Client: An arginine stands beside a hydrophobic stretch of helix on my target, a DUF7344 domain-containing protein from Halobacteria. How does my antibody Fv meet that site?

The target sequence is: MMTHSLDACLRLVADQHRRRIIHHLRHEATGATTFDDLVEQIHRRASDSKNGPPQDRDKLAIQFHHTHLPKLADYGVVEFEHTTGTVRYHPDEQVEAVLDSLPGEVSLPNP

The starting design is: VH: QITLKESGPTLVKPTQTLTLTCTVSGFSVTNYIIHWIRQPPGKALEWLGVILGGDLKDYNAAFMSRLTITKDNSKNQVVLTMNNMDPVDTATYYCARFILDHFVLDYWGQGTLVTVSS VL: DIQMTQSPSSLSASVGDRVTITCKASQDIDYRLAWYQQKPGKAPKLLILDASSRKTGVPDRFSGSGYGTDFTFTISSLQPEDIATYFCQQGLLLPLTFGQGTKLEIK

Computed backbone of the complex, before any changes:
Amino acid sequence: MMTHSLDACLRLVADQHRRRIIHHLRHEATGATTFDDLVEQIHRRASDSKNGPPQDRDKLAIQFHHTHLPKLADYGVVEFEHTTGTVRYHPDEQVEAVLDSLPGEVSLPNP
Amino acid sequence: QITLKESGPTLVKPTQTLTLTCTVSGFSVTNYIIHWIRQPPGKALEWLGVILGGDLKDYNAAFMSRLTITKDNSKNQVVLTMNNMDPVDTATYYCARFILDHFVLDYWGQGTLVTVSS
Amino acid sequence: DIQMTQSPSSLSASVGDRVTITCKASQDIDYRLAWYQQKPGKAPKLLILDASSRKTGVPDRFSGSGYGTDFTFTISSLQPEDIATYFCQQGLLLPLTFGQGTKLEIK
């Protein structure tokens, strides 16, 4: 178990997509999902929202694969198994506490 | 309307403890992060610290031995306490609202000048 | 900590002049640079975030540019109401750190 500063935690969750990924994963019954399902669920929810422009699903997938999941994995809150496409959640008490403290607009999307 | 207001003593003697209260309206401290910053006369702004709640806090290392920040959700207030004040701590003290996505301070209080002298 | 060095410390210019203020970070901060305006006796006001993005409602004459360590804030045509002190702030790491400010006066 790695201990991170509050600064590192805030930087991790500063991106809306990383907040949405953690929110989705912490509500999965098994604590895991596939990369494709994760991208689909986040894309569907963003497309249903009136609070922002629609996002290209393929562009979102590129960002998840090359930026967001690697940053989450480096922090230790996910494992991404590239061969199976499995994304596994590793709960972090500080990350979850910080997310629970954020305003609605920048915090987790509604379930 | 979003406002932040710092209140507390404007004159303290050396060695005394300073307590400043940031009272906010137009938003809730349960939904937004508040930081404390100060500006000594003629010098750069200095970040003091932040608290989200409980142990979720970060203080500037230069001040952490004598600095405490607490949050009172029911009063919509964030409180700064600084022990063992010295004339070099003379400054205008601000509270400000933090925008996480950009690491910027989008709304500031007017500030309160605290003079530390005999 | 990331040190921010701002120049000049003060500056006088005429209405209509182009004004340029620079800010240098002690390490690479990518685009994580904000600019604030503070009029005498007033709260600081956020003008520019992410090096070049104007906050909603900020006039077009205010602009910012830069990436990495060297950043520039420009007022394209100085107006009388622009008398203020201007600060840069890095937003890469806590503690947030600020330039010492540039006091702008009208001739």

Consultant: That arginine, R19, forms a salt bridge with H:D101. Nearby, H:L100 rests against L10, V13, A14 and L102, and H:F103 against L10 and R11. H: and L: mark the heavy and light chains, each numbered sequentially, and unprefixed residues are the target's. Every structure and binding outcome here is a computer prediction, with nothing measured. The best design so far serves as the reference.

Client: If we make H:L100F, H:F103R and L:L92Y, do we lose affinity?

Consultant: Yes, predicted affinity falls sharply. The replacements alter two hydrophobic contacts in CDR-H3, along with L:L92, whose backbone hydrogen-bonds to R11. The candidate has no reliable placement on the target, and no single replacement can be blamed.

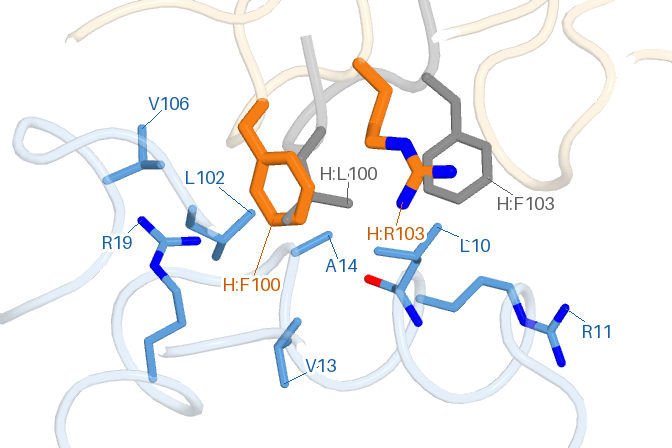
H:L100F and H:F103R are shown near L10, R11, V13, A14 and L102, with old side chains gray, new ones orange and target residues blue. Here and below, any dashes link polar atoms that lie close in one sampled model; the description keeps to bonds found in a majority of the models.

Client: Can you help me understand the effect of H:L100V on recognition?

Consultant: Predicted recognition improves. Valine keeps the contacts with L10, A14 and L102 but gives up V13, while H:D58 eases away from L6. The lost contacts don't explain a gain, though the smaller side chain may fit more comfortably. This candidate becomes the reference.

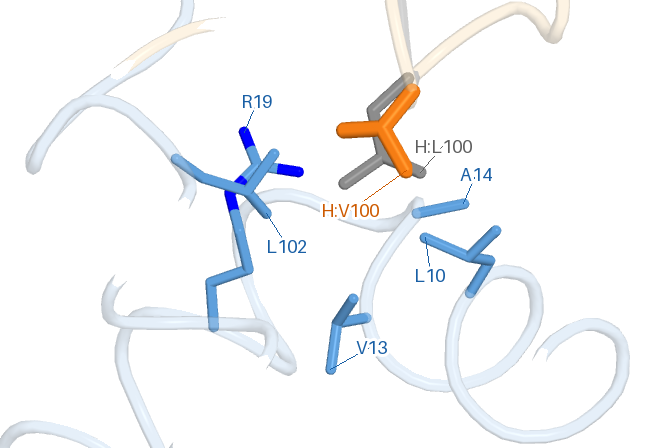
H:L100V is shown with L10, V13, A14, R19 and L102.

Client: Compare the H:F103R candidate with the reference: which binds more tightly?

Consultant: The reference, by a wide predicted margin. The ring lying against L10 and R11 gives way to a positive charge, and no dependable binding mode emerges. In this setting, lost packing and repulsion from R11 are plausible causes.

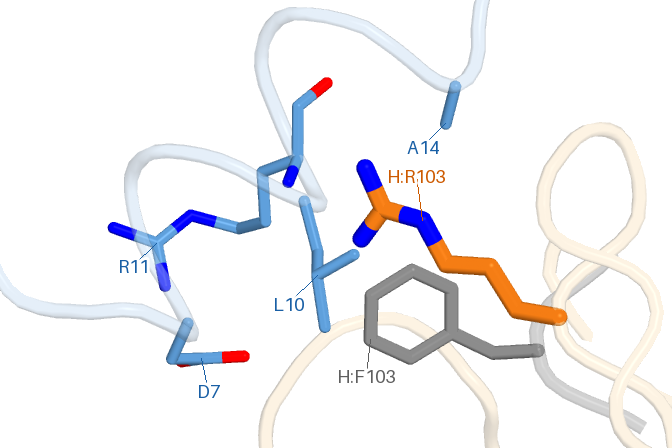
H:F103R is shown with D7, L10, R11 and A14.

Client: Does H:F103I give the target a stronger partner?

Consultant: No, a far weaker one is predicted, with no settled position on the target. Isoleucine is hydrophobic too, but shorter and branched, so it may not reproduce the ring's fit against L10 and R11.

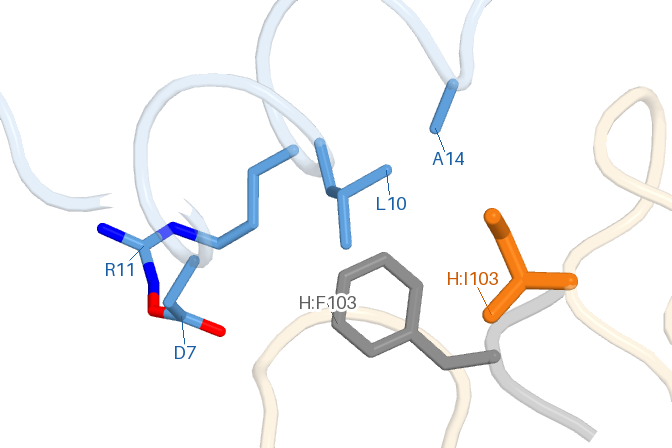
H:F103I is shown with D7, L10, R11 and A14.

Client: Is binding impaired by H:I99L, H:V100L and H:F103K together?

Consultant: Yes, predicted binding is severely impaired. H:I99 has no lasting target contact, H:V100L restores the less favored leucine, and lysine replaces the ring beside the positive R11. I suspect the lysine, but its effect isn't isolated and the new contacts are uncertain.

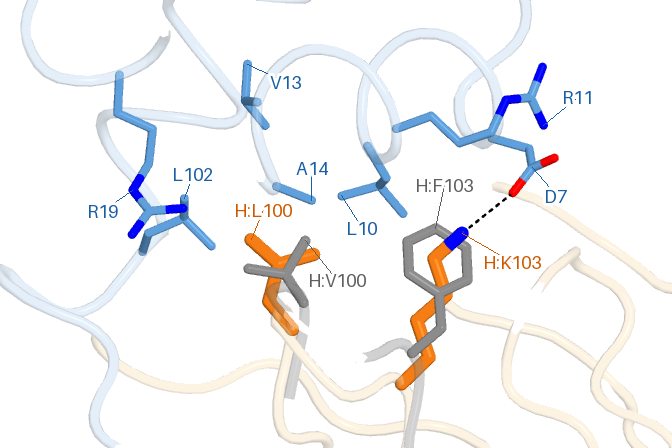
H:V100L and H:F103K are shown with L10, R11, V13, A14 and L102.

Client: Do H:N31M, H:V100W and H:D101W confer improved recognition?

Consultant: No, modelled recognition worsens greatly, leaving no trustworthy complex. H:N31 only grazes S101, L102 and P103. One tryptophan may overfill the valine's space by L10, A14 and L102, while the other removes the charge that pairs with R19.

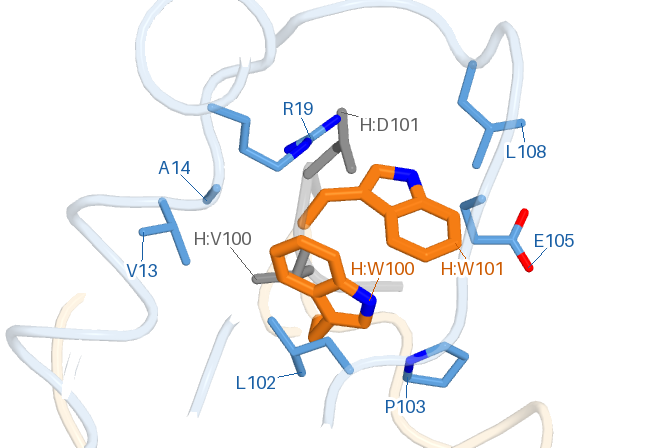
H:V100W and H:D101W are shown with V13, A14, R19 and L102.

Client: If we make H:D101E, H:F103R and L:L93S, do we lose affinity?

Consultant: No, we gain predicted affinity, and all three carry forward. The longer H:E101 keeps the R19 salt bridge and adds contact with A14. H:R103 trades the ring's packing for a salt bridge with D7, although it sits near the like charge of R11. L:S93 skims D7 and R11 as the leucine does, and H:V100 exchanges L10 for V13. Since H:F103R alone fares badly, the arginine seems to depend on one or both companions, perhaps through a shift in the loop.

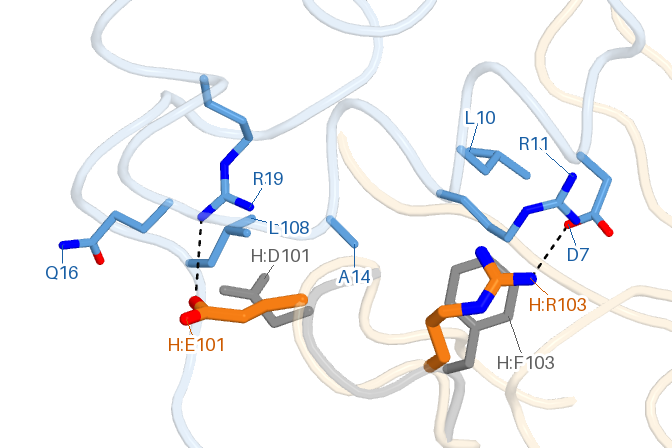
H:D101E and H:F103R are shown with D7, L10, R11, A14 and R19.

Client: How does H:D58L affect recognition of the target?

Consultant: Predicted recognition suffers badly, and the candidate cannot be placed with confidence. This CDR-H2 aspartate only brushes L6 and D7, so its contacts don't explain such a large loss.

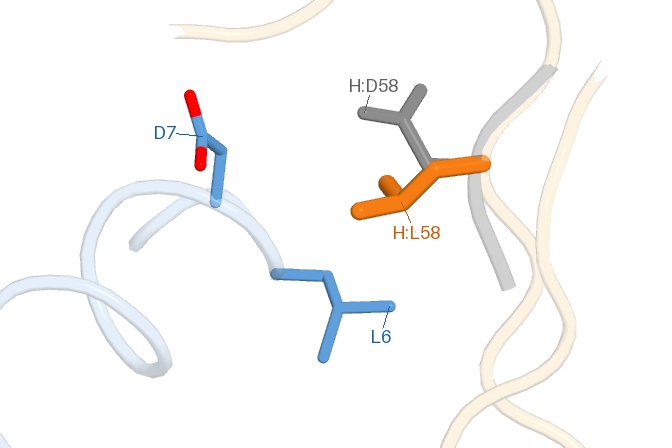
H:D58L is laid onto the reference's pose, beside L6 and D7.

Client: Which binds more tightly, the H:V100R candidate or the reference?

Consultant: The reference is expected to, by far. Valine nestles among V13, A14 and L102, whereas the candidate finds no convincing fit. A long, charged side chain probably suits that nonpolar patch poorly.

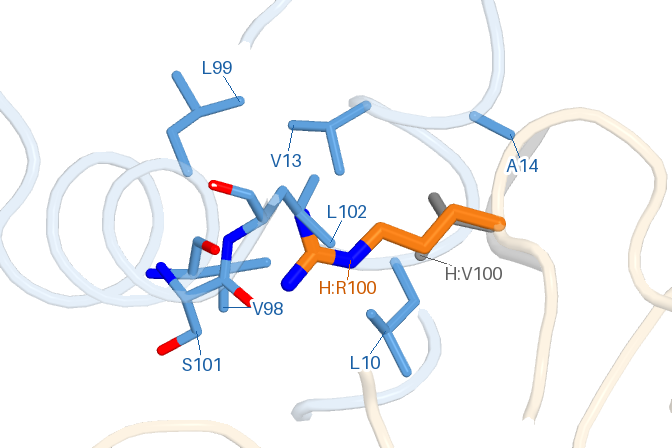
H:V100R is laid onto the reference's pose, among L10, V13, A14 and L102.

Client: Could you tell me whether H:L52E makes a stronger partner?

Consultant: It makes a much weaker one in the predictions. This CDR-H2 leucine lies against L6 and V98. The glutamate's contacts are unresolved, but burying a charge between those hydrophobic residues is likely to be costly.

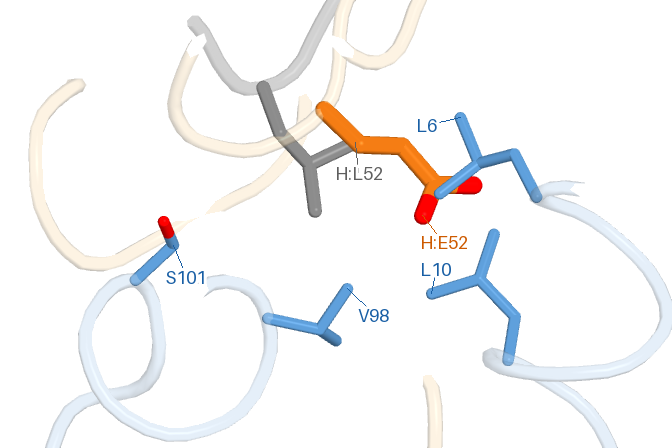
H:L52E is laid onto the reference's pose, near L6, L10, V98 and S101.

Client: Is binding impaired by L:T56M?

Consultant: No, predicted binding is preserved. The CDR-L2 threonine shares a backbone-to-backbone hydrogen bond with P111, the target's last residue, while methionine makes no persistent contact. That bond appears dispensable, but without a gain the reference keeps threonine.

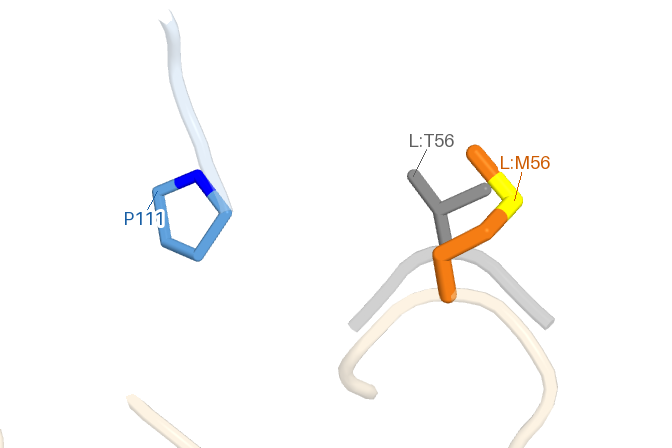
L:T56M is shown with P111.

Client: Do H:N31Y, H:Y32D and H:L56I improve recognition?

Consultant: No, computed recognition is far worse. In the reference, H:N31 and H:Y32 meet P103, the tyrosine also reaches P109, and H:L56 covers L6, Q94 and A97. Charge beside the prolines or altered shape in either loop could be responsible, but there is no reliable structure to decide from.

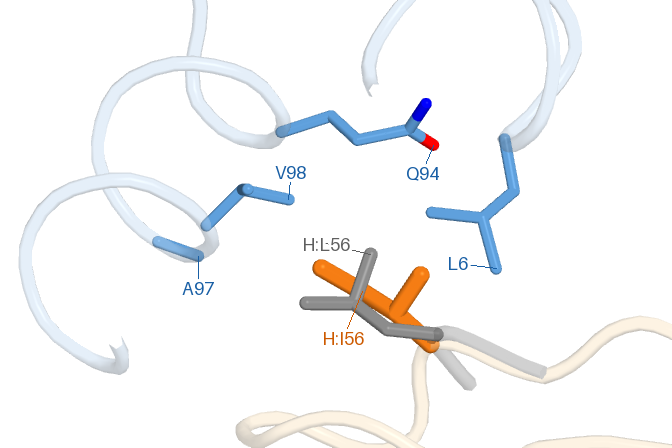
H:L56I is shown with L6, Q94, A97 and V98.

Client: If we make H:L52I, H:R97K and H:E101Y, does affinity drop?

Consultant: Yes, predicted affinity drops steeply, and the binding mode is uncertain. H:L52 contacts L6 and V98, H:R97 hardly reaches P109, and H:E101 touches A14 and pairs with R19. Tyrosine cannot keep that salt bridge, a plausible cause, though the other replacements may contribute.

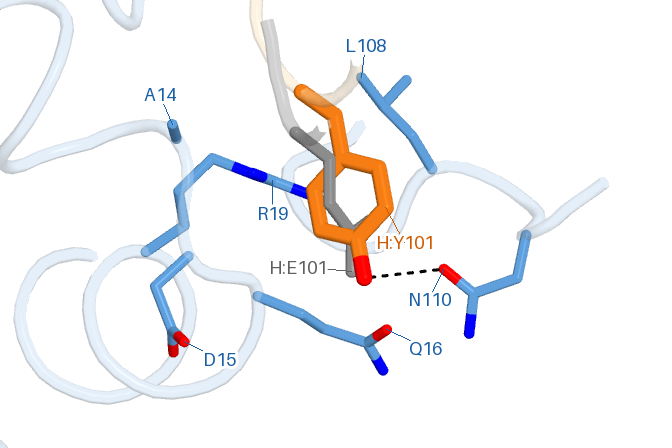
H:E101Y is shown with A14, D15, Q16 and R19.

Client: Help me understand what H:E101T does to recognition.

Consultant: Recognition is predicted to suffer greatly. Threonine still hydrogen-bonds to R19, but loses the salt bridge and the A14 contact. As this is the only replacement, it suggests that a short, neutral side chain cannot stand in for glutamate's charge and reach.

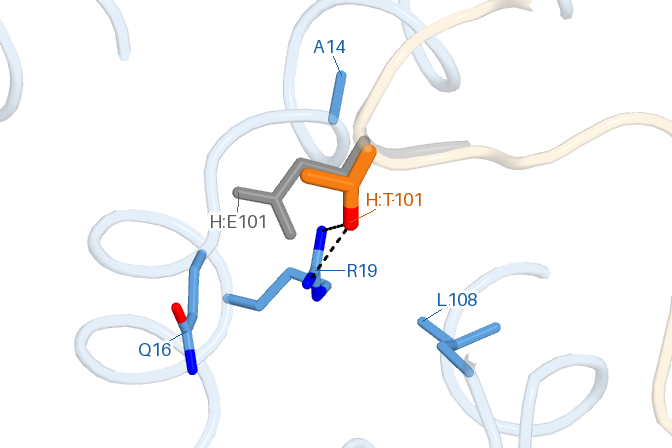
H:E101T is shown with A14, Q16, R19 and L108.

Client: Compare a candidate carrying H:T30I, H:R103E and L:S93D with the reference: which binds more tightly?

Consultant: The reference does, as modelled. The candidate sits differently on the target, with H:E103 forming a salt bridge to K71 in place of the arginine's bridge to D7. H:I30 loses threonine's faint contact with D100 and S101, and L:D93 grazes Q63 instead of D7 and R11. Placing acids near D7 may disfavor the earlier arrangement.

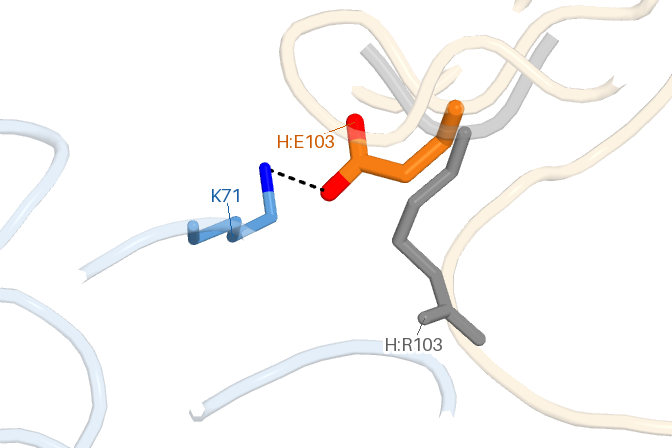
H:R103E is shown with K71, with the reference binder laid onto the new pose.

Client: Would H:Y32T, H:L52V and H:R97Y give the target a stronger partner?

Consultant: Yes, a stronger partner is predicted, and it becomes the reference. H:V52 retains L6 and V98. H:T32 gives up tyrosine's packing against P103 and P109 and merely skims S101, while H:F27 now meets P103. H:Y97 brushes P103 where arginine brushes P109, and H:V100 loses V13 and A14. Repacking around P103 may help, but no one replacement can take the credit.

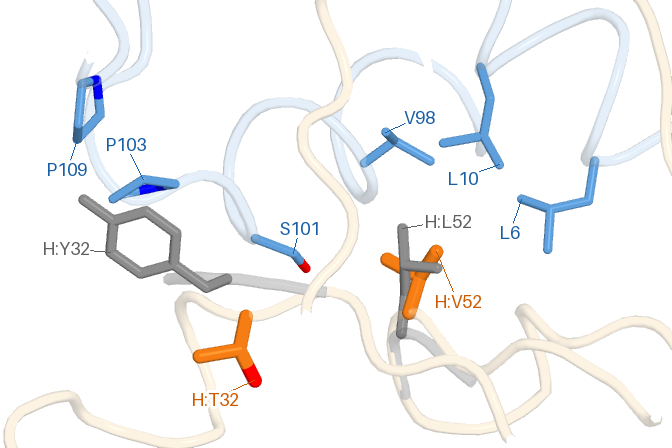
H:L52V and H:Y32T are shown with L6, V98, S101, P103 and P109.

Client: Is binding impaired by H:L56V, H:K57S and H:D106S?

Consultant: Yes, predicted binding is impaired. H:V56 contacts L6 instead of Q94 and A97, H:S57 stays marginal to L6, and H:S106 settles against P111, which aspartate only grazes. Elsewhere, H:V52 gains a backbone hydrogen bond to S101, H:D58 meets L6 and H:F98 meets L10, but H:E101 leaves A14. The losses may outweigh the additions, and the reference stands.

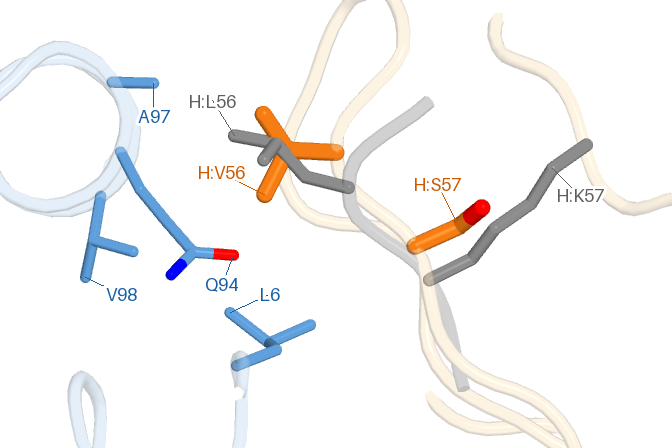
H:L56V and H:K57S are shown with L6, Q94, A97 and V98.

Client: Which design comes out best overall?

Consultant: The one carrying H:Y32T, H:L52V, H:R97Y, H:L100V, H:D101E, H:F103R and L:L93S. It is predicted to bind far better than the start, with a confidently modelled interface.

Its sequence is: VH: QITLKESGPTLVKPTQTLTLTCTVSGFSVTNTIIHWIRQPPGKALEWLGVIVGGDLKDYNAAFMSRLTITKDNSKNQVVLTMNNMDPVDTATYYCAYFIVEHRVLDYWGQGTLVTVSS VL: DIQMTQSPSSLSASVGDRVTITCKASQDIDYRLAWYQQKPGKAPKLLILDASSRKTGVPDRFSGSGYGTDFTFTISSLQPEDIATYFCQQGLSLPLTFGQGTKLEIK

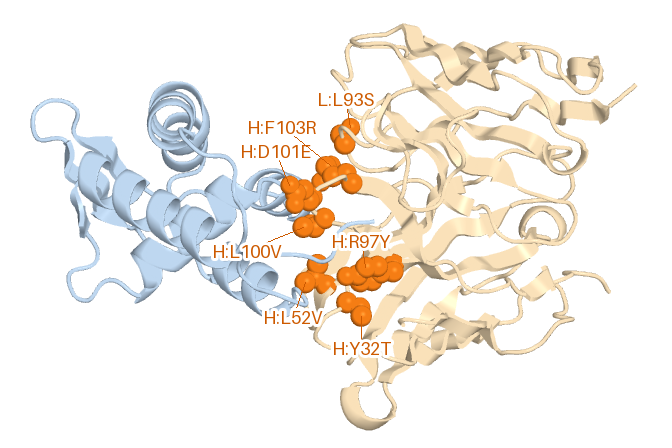
The final complex is shown with the target pale blue, the binder pale orange and side chains that differ from the start as orange spheres.

Client: So what does this target want from a binder?

Consultant: The predictions favor modestly sized hydrophobic side chains flanked by salt bridges. In CDR-H3, that means a small nonpolar H:V100 against L102 and an acidic H:E101 reaching R19 and A14. H:R103 pairs with D7, but is favored only in the company of H:E101 and L:S93. Without them, phenylalanine does far better than arginine or isoleucine.

Around this center, they favor nonpolar H:V52 against L6 and V98, and H:L56 against Q94 and A97. H:I33 also meets L102, H:F27 and H:N31 meet P103, and the backbone of L:L94 bonds to D7. Several residues gather around P111, though the hydrogen bond from L:T56 seems to matter little.

The predictions argue against putting charge in place of H:V100 or H:V52, neutralizing H:E101, or swapping H:D58 for leucine. Aromatic bulk in place of H:V100 also looks risky, although it appears only alongside other replacements.